NusB from an Oscillospiraceae bacterium is a small, mostly helical transcription antitermination protein. The site considered here lies across several helices and their adjoining loops, where exposed aromatic side chains and a methionine are bordered by largely acidic residues.

Target sequence: MAEKTITRREARELLLGLLFESEFRTDESYIEIYAASAEERLIPDDKYIKNAYYTIFEHKDKIDERIGKSANGWRADRLSKMSRSLLRLGAYEMMFESAIPFNVTINEVIELTKTYDDPKARTFINGVLNSMKSELEAEGVKKEERKK

Starting nanobody (VHH): QVQLVESGGGVVQTGDSLMLSCTVSGHTSSINSAGWFRQTPRKQREFVAAIAVALGVKIYGNSVKGRFTVSRDNAKNMVYLRMNSLKPEDTAVYFCAVGVGGDYKLEEESYYDYWGQGTQVTVSS

Predicted starting complex, target first:
Amino acid sequence: MAEKTITRREARELLLGLLFESEFRTDESYIEIYAASAEERLIPDDKYIKNAYYTIFEHKDKIDERIGKSANGWRADRLSKMSRSLLRLGAYEMMFESAIPFNVTINEVIELTKTYDDPKARTFINGVLNSMKSELEAEGVKKEERKK
Amino acid sequence: QVQLVESGGGVVQTGDSLMLSCTVSGHTSSINSAGWFRQTPRKQREFVAAIAVALGVKIYGNSVKGRFTVSRDNAKNMVYLRMNSLKPEDTAVYFCAVGVGGDYKLEEESYYDYWGQGTQVTVSS
């Protein structure tokens, strides 16, 4: 019998919850927030979730700078907490996950947006992530090709 | 339609604990979040705590962080507010609210679509 695992889609949803929760716990370190939330919400010991969460906070300024550039000069602090969390997840995958195709990230973040953000945010988030893809491609960022 | 009924309010002393309950009934499948607000006679409604249903995220206003806990029982459609170490400043009418919107502006009154009638909590010295 195969071990029970979570899907990447489920992992993205749990990651979104961590990112969103951190927006409200500004007096706590991201390390403390992760430890408390993993226990409270029974977040599994999953490599994607843990690596993504820590990478996002270790490189927060770089990720937020990318979001601001791709949002045509919008400041990160003017985004709603949910929109910022969705864009940080998307930016993380685009910038740091060589094995995840850009369009997969965009599609998955838009699905989360439909569930968790204002319906009108979908067009904005889609535009930001597509701009980010184009910028990263122009900078030479490539994703691993899938096996035929 | 969704109806909310708070219960559990009352008169307690400084340092006491109290648990408020909110029964949520009607078309509950679309509810994304639940929150607690409070109001004193001379002030606007103040955010107390909220929980995002699918994400399980719990947030708290600064004045109650560490003392209050919000929780939810999906099977019973109940939302709870456990209030510990109560202070006279916590005296207020407490309102339960739920939202169906997707923007998750949990600290904002305007995010919430349905409200309870409120329950009085009085903390004496």

All structures were modeled, and the binding effects estimated from them have not been tested experimentally. Numbering is sequential along each chain and follows no antibody scheme.

In the starting model, the nanobody's CDR2 laid Ala54, Leu55, Val57 and Ile59 across NusB's Tyr116, Gly17, Phe20, Glu21 and Phe24. From CDR3, Tyr104 met target Phe20, Met82 and Tyr116, while binder Lys58 and Lys65 formed salt bridges with Glu40 and Glu28, respectively. This design was the first reference, meaning the best so far, on which each mutant was built and against which it was judged.

Leu55→Arg + Ile59→Ser, both in CDR2, was predicted to weaken binding greatly. Leu55 had rested against target Gly17 and Tyr116, and Ile59 against Phe24. The mutant could not be placed reliably, so its contacts are unknown, but trading two hydrophobic side chains for a charge and a small hydroxyl plausibly undermined that packing.

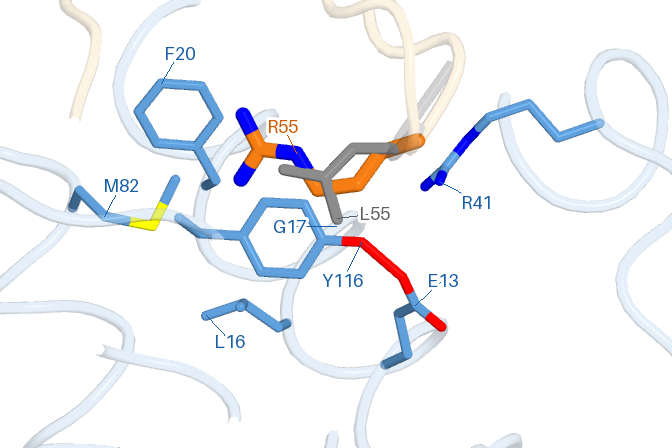
Leu55→Arg, overlaid on the reference pose near target Gly17, Phe20 and Tyr116, with the old side chain gray, the new one orange and target residues blue. The close-ups each come from a single predicted structure, whose polar contacts are dashed; the text goes by what most predictions agree on, which may be fewer bonds.

Gly56→Arg + Val57→Pro + Gly102→Thr + Asp103→Val underperformed severely in silico. Val57 had covered target Gly17, Phe20 and Glu21, whereas both glycines only grazed NusB. No dependable complex emerged. Proline may have distorted CDR2, outweighing any relief from removing Asp103's negative charge beside target Asp118, but the four edits cannot be separated.

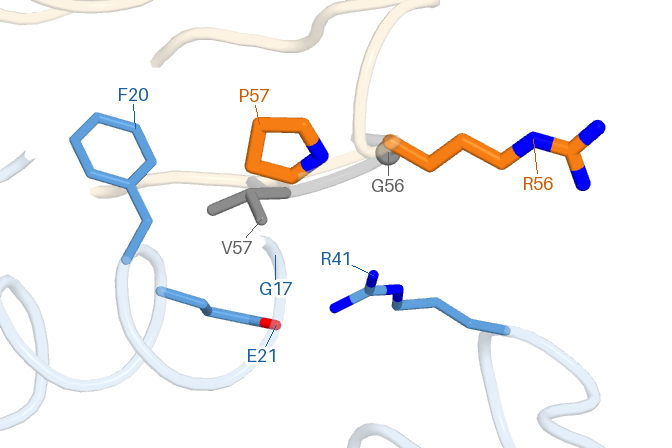
Val57→Pro and Gly56→Arg beside target Gly17, Phe20, Glu21 and Arg41.

The CDR3 mutant Gly102→Lys + Glu107→Leu outperformed the starting design in silico and became the reference. Where glycine had offered little, Lys102 lay along target Tyr116, Asp117 and Asp118 and hydrogen-bonded to the Thr115 backbone. Leu107 kept the glutamate's contact with target Phe24. A positive charge suits an acidic loop and leucine suits an aromatic ring, so either edit could have contributed.

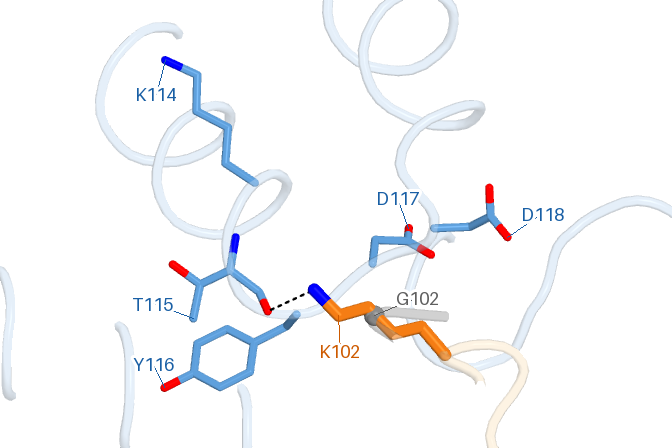
Gly102→Lys beside the target stretch from Lys114 to Asp118.

Ala52→Val, in CDR2, was predicted to strengthen binding and was carried forward. Both side chains merely brushed target Phe20, so direct contact does not explain the gain. Nearby, binder Leu55 exchanged a contact with Phe20 for one with Gly17, suggesting that the bulkier valine adjusted how the loop sat.

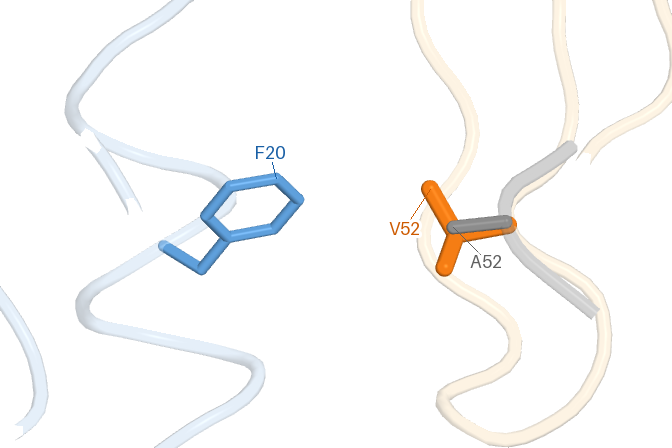
Ala52→Val near target Phe20.

With Glu109→Ala, predicted binding was essentially unchanged, and the reference stood. Neither residue at this CDR3 position engaged NusB consistently, so the charge apparently mattered little.

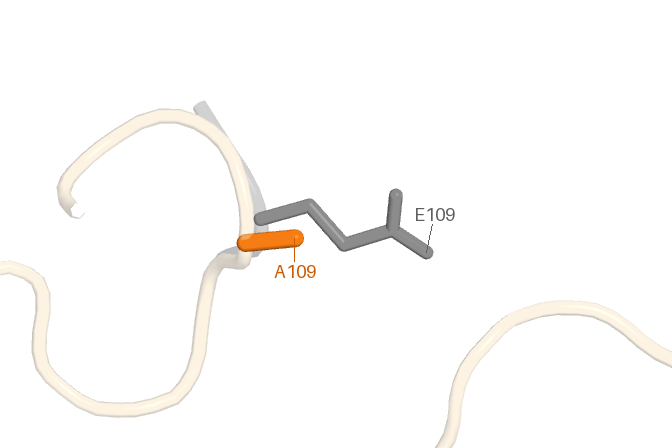
Glu109→Ala, with no target residue close enough to draw.

Gly56→Phe + Leu107→Gly underperformed the reference in silico. The new ring at 56 only skimmed target Arg41, as glycine had, while Gly107 gave up the leucine's contact with Phe24. Lost packing and a more flexible CDR3 are reasonable explanations, although a cost from the phenylalanine cannot be excluded.

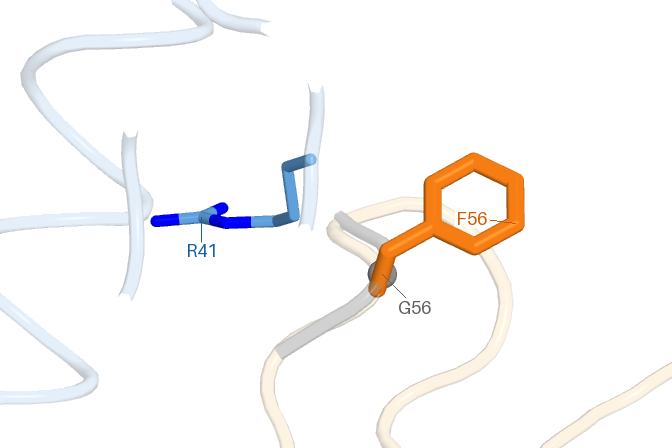
Gly56→Phe near target Arg41.

Lys58→Arg + Leu106→Phe performed on a par with the reference in silico and was not kept. Arginine preserved the salt bridge to target Glu40, and Phe106 met Phe24 as leucine had, though neighboring Leu107 lost its hold on that ring. Both edits retained the existing chemistry, and together their extra size brought no evident benefit.

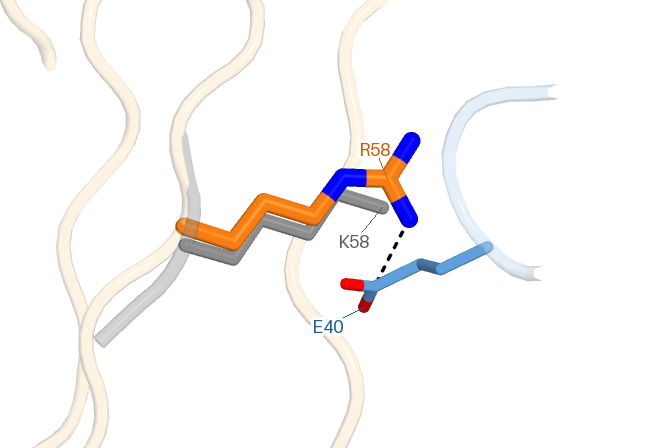
Lys58→Arg beside target Glu40.

On its own, Tyr104→Arg was predicted to weaken binding. Arginine still reached target Phe20 and Tyr116 and kept the hydrogen bond to the Tyr116 backbone, but contact with Met82 disappeared, and binder Val57 came away from Phe20. This hydrophobic patch probably accommodates a broad aromatic ring better than a flexible, charged chain.

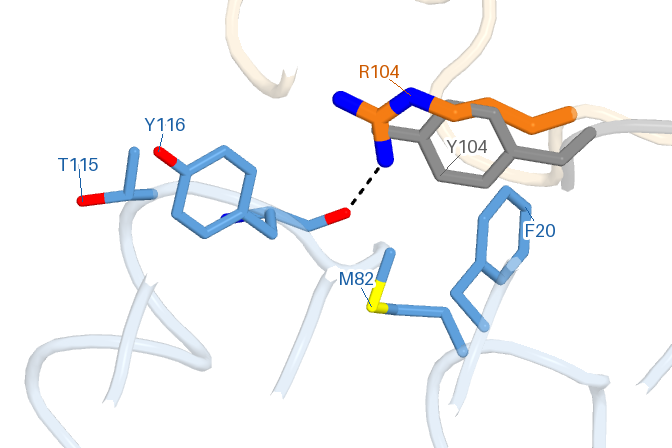
Tyr104→Arg among target Phe20, Met82, Thr115 and Tyr116.

Gly56→Lys made no appreciable difference in silico, so glycine stayed. The lysine had only a glancing encounter with target Arg41, and binder Leu55 lost its Gly17 contact. There was evidently room for a long side chain here, but little for it to engage.

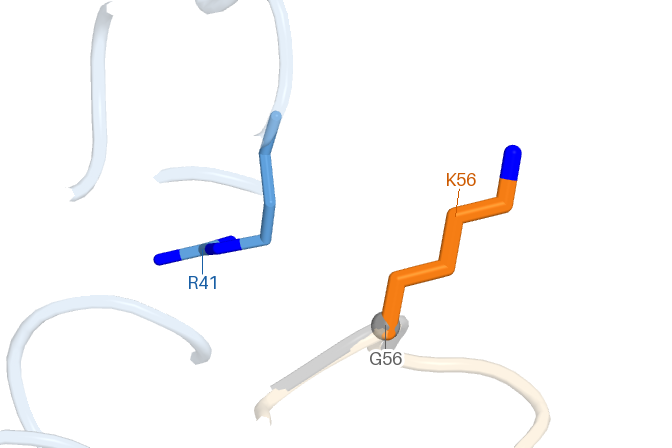
Gly56→Lys near target Arg41.

For Leu55→Pro + Tyr104→Gln + Leu106→Glu + Leu107→Val, the prediction was much weaker binding. The original residues had covered target Gly17, Phe20, Phe24, Met82 and Tyr116, and the mutant had no trustworthy binding orientation. Constraining CDR2 with proline while making CDR3 more polar probably removed too much of the hydrophobic interface at once.

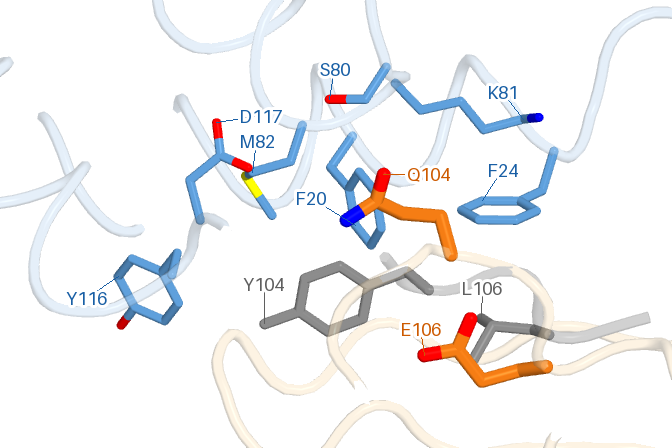
Tyr104→Gln and Leu106→Glu near target Phe20, Phe24, Met82 and Tyr116.

Lys102→Asn underperformed in silico. Asparagine lay against target Tyr116 and Asp117, bonding to the backbone of Asp117 instead of Thr115, and binder Lys65 gained a salt bridge to Asp27. These new contacts did not compensate, which suggests that lysine's reach or its charge beside the acidic loop was valuable.

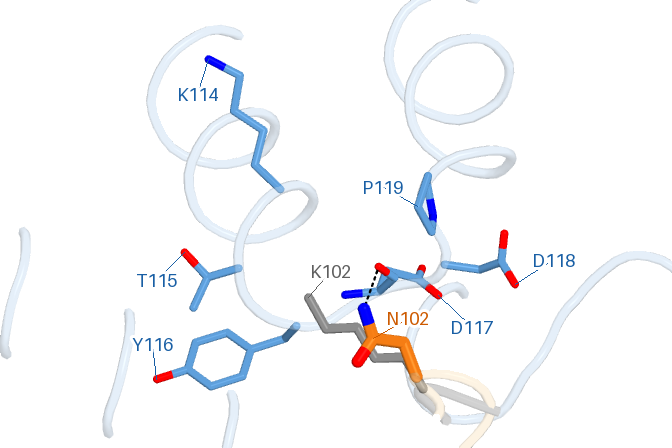
Lys102→Asn beside target Thr115, Tyr116, Asp117 and Asp118.

Weaker binding was predicted for Leu55→Phe + Val57→Leu + Tyr104→Arg + Leu106→Ile. The enlarged CDR2 residues found new partners, with Phe55 reaching target Leu16 and Phe20, and Leu57 reaching Phe24. However, position 55 lost its backbone hydrogen bond to Arg41, Arg104 retained only Phe20, and binder Lys58 lost its salt bridge to Glu40. Ile106 stayed on Phe24 while Leu107 left it. Arg104 had already been unfavorable alone and may account for part of the decline.

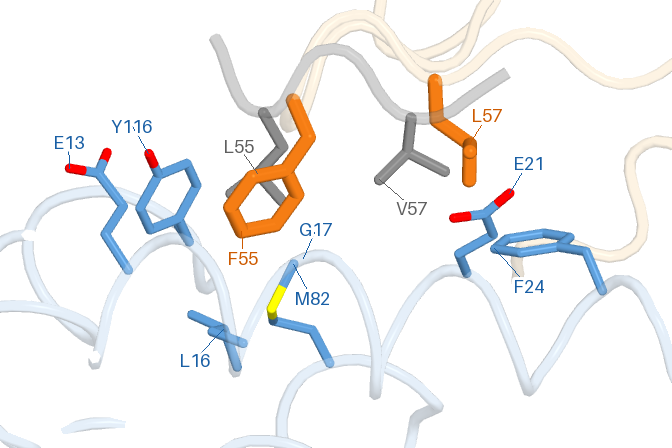
Leu55→Phe and Val57→Leu near target Leu16, Gly17, Glu21, Phe24 and Tyr116.

The CDR2 mutant Gly56→Met + Ile59→Leu underperformed the reference in silico. Methionine scarcely engaged target Arg41, and Leu59 kept Phe24 but lost the isoleucine's contact with Glu21. Isoleucine's branching may fit this helix face better, though that edit was not tested alone.

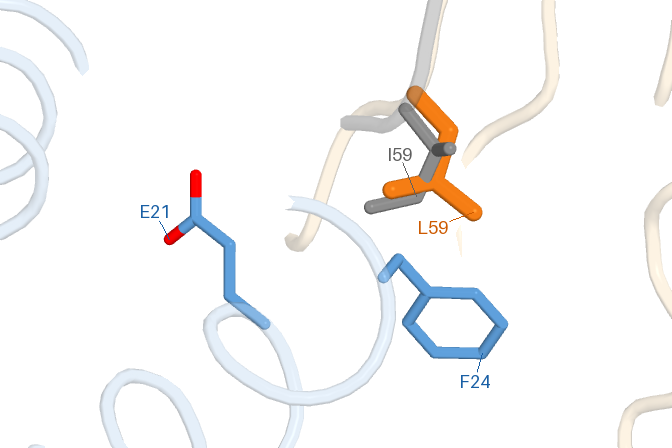
Ile59→Leu beside target Glu21 and Phe24.

Asn32→Ile + Ala54→Arg + Val100→Phe + Gly101→Ser was predicted to strengthen binding, and all four edits passed into the new reference. Ala54 had simply rested on target Tyr116. Arginine kept that contact, hydrogen-bonded to the same residue, lay against Thr115 and formed a salt bridge with Glu13. Position 32 in CDR1 and positions 100 and 101 in CDR3 had no persistent target contacts before or after. Arg54 thus offered the most visible explanation, but the others could have helped by shaping the loops.

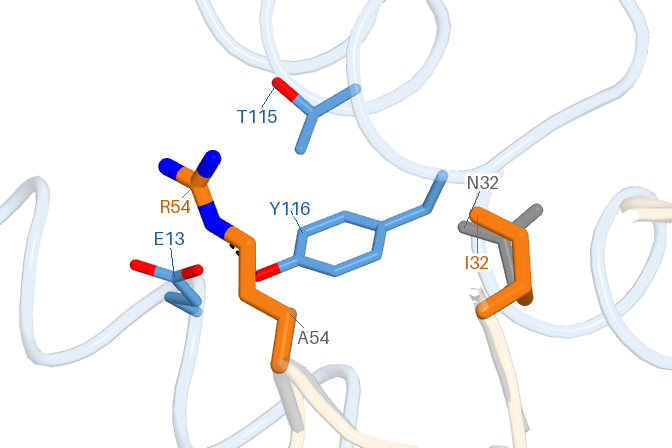
Ala54→Arg and Asn32→Ile, shown with target Glu13, Thr115 and Tyr116.

Against this reference, Arg54→Phe underperformed in silico. The ring settled among target Leu16, Gly17, Phe20, Met82 and Tyr116, but the salt bridge and hydrogen bond were gone. Binder Leu55 shifted from Gly17 and Tyr116 to Leu14, and Val57 also lost Gly17. Phenylalanine seemed to compete for surface its neighbors already covered, whereas arginine had added polar contacts at the rim.

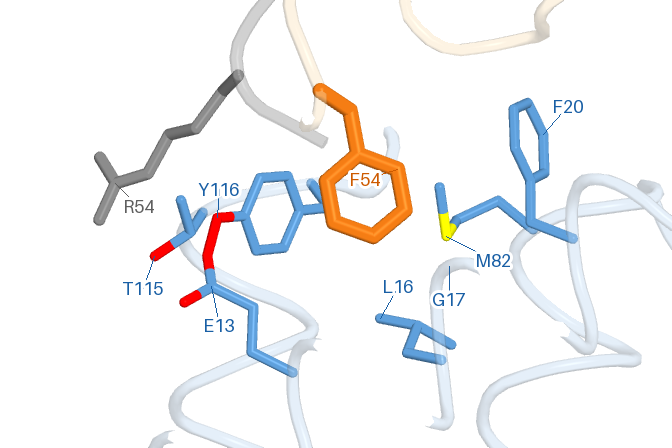
Arg54→Phe with target Glu13, Leu16, Gly17, Phe20, Met82 and Tyr116.

Gly56→Gln + Lys58→Tyr + Ile59→Met + Lys102→Asp was predicted to weaken binding sharply. Gln56 gained a backbone hydrogen bond to target Arg41 and Met59 remained on Phe24, but Tyr58 leaned on Arg41 in place of the Glu40 salt bridge. Asp102 lost the lysine's bonds to the Lys114 and Thr115 backbone and sat against Asp117, a like charge. Binder Tyr60 also lost its hydrogen bond to Glu40, and Arg54 its contact with Thr115. A poorer charge match to the acidic rim was the likely cause.

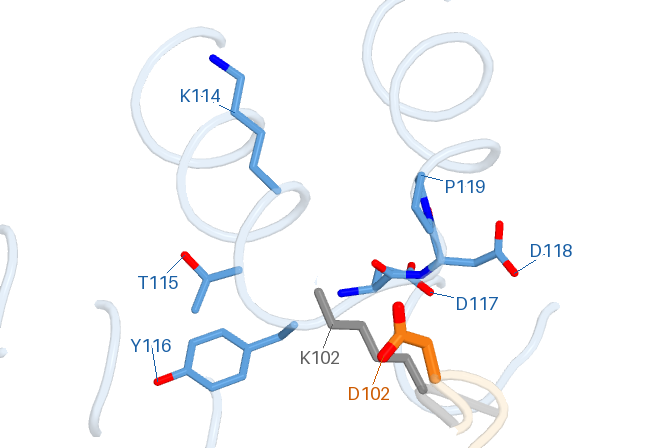
Lys102→Asp beside the target stretch from Lys114 to Pro119.

The best design overall carried Asn32→Ile + Ala52→Val + Ala54→Arg + Val100→Phe + Gly101→Ser + Gly102→Lys + Glu107→Leu. It far outperformed the starting nanobody in silico, and its interface was modeled with confidence.

Final sequence: QVQLVESGGGVVQTGDSLMLSCTVSGHTSSIISAGWFRQTPRKQREFVAAIVVRLGVKIYGNSVKGRFTVSRDNAKNMVYLRMNSLKPEDTAVYFCAVGFSKDYKLLEESYYDYWGQGTQVTVSS

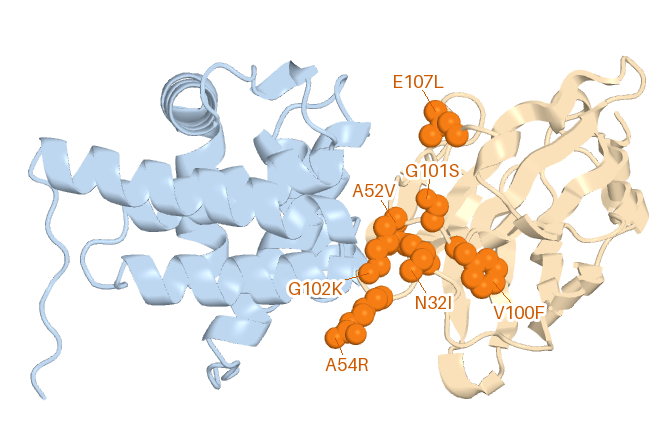
The final complex, with NusB pale blue, the nanobody pale orange and side chains that differ from the start as orange spheres.

The predictions favor a binder with a hydrophobic center and a positively charged border. In the center, Leu55 and Val57 cover the target around Gly17, Ile59 and Leu106 meet Phe24, and aromatic Tyr104 spans Phe20, Met82 and Tyr116. Valine is preferred to alanine at 52. Around them, long basic side chains suit the acidic rim: Arg54 for target Glu13, lysine or probably arginine at 58 for Glu40, Lys65 for Glu28, and Lys102 for the backbone leading into Asp117 and Asp118. Binder positions 56 and 109 offered no gain with the residues tried. The models disfavor arginine at 104, phenylalanine in place of Arg54 and asparagine in place of Lys102. Judging from combined edits, they also argue against proline in CDR2, polar replacements in the hydrophobic center and an acidic residue at 102.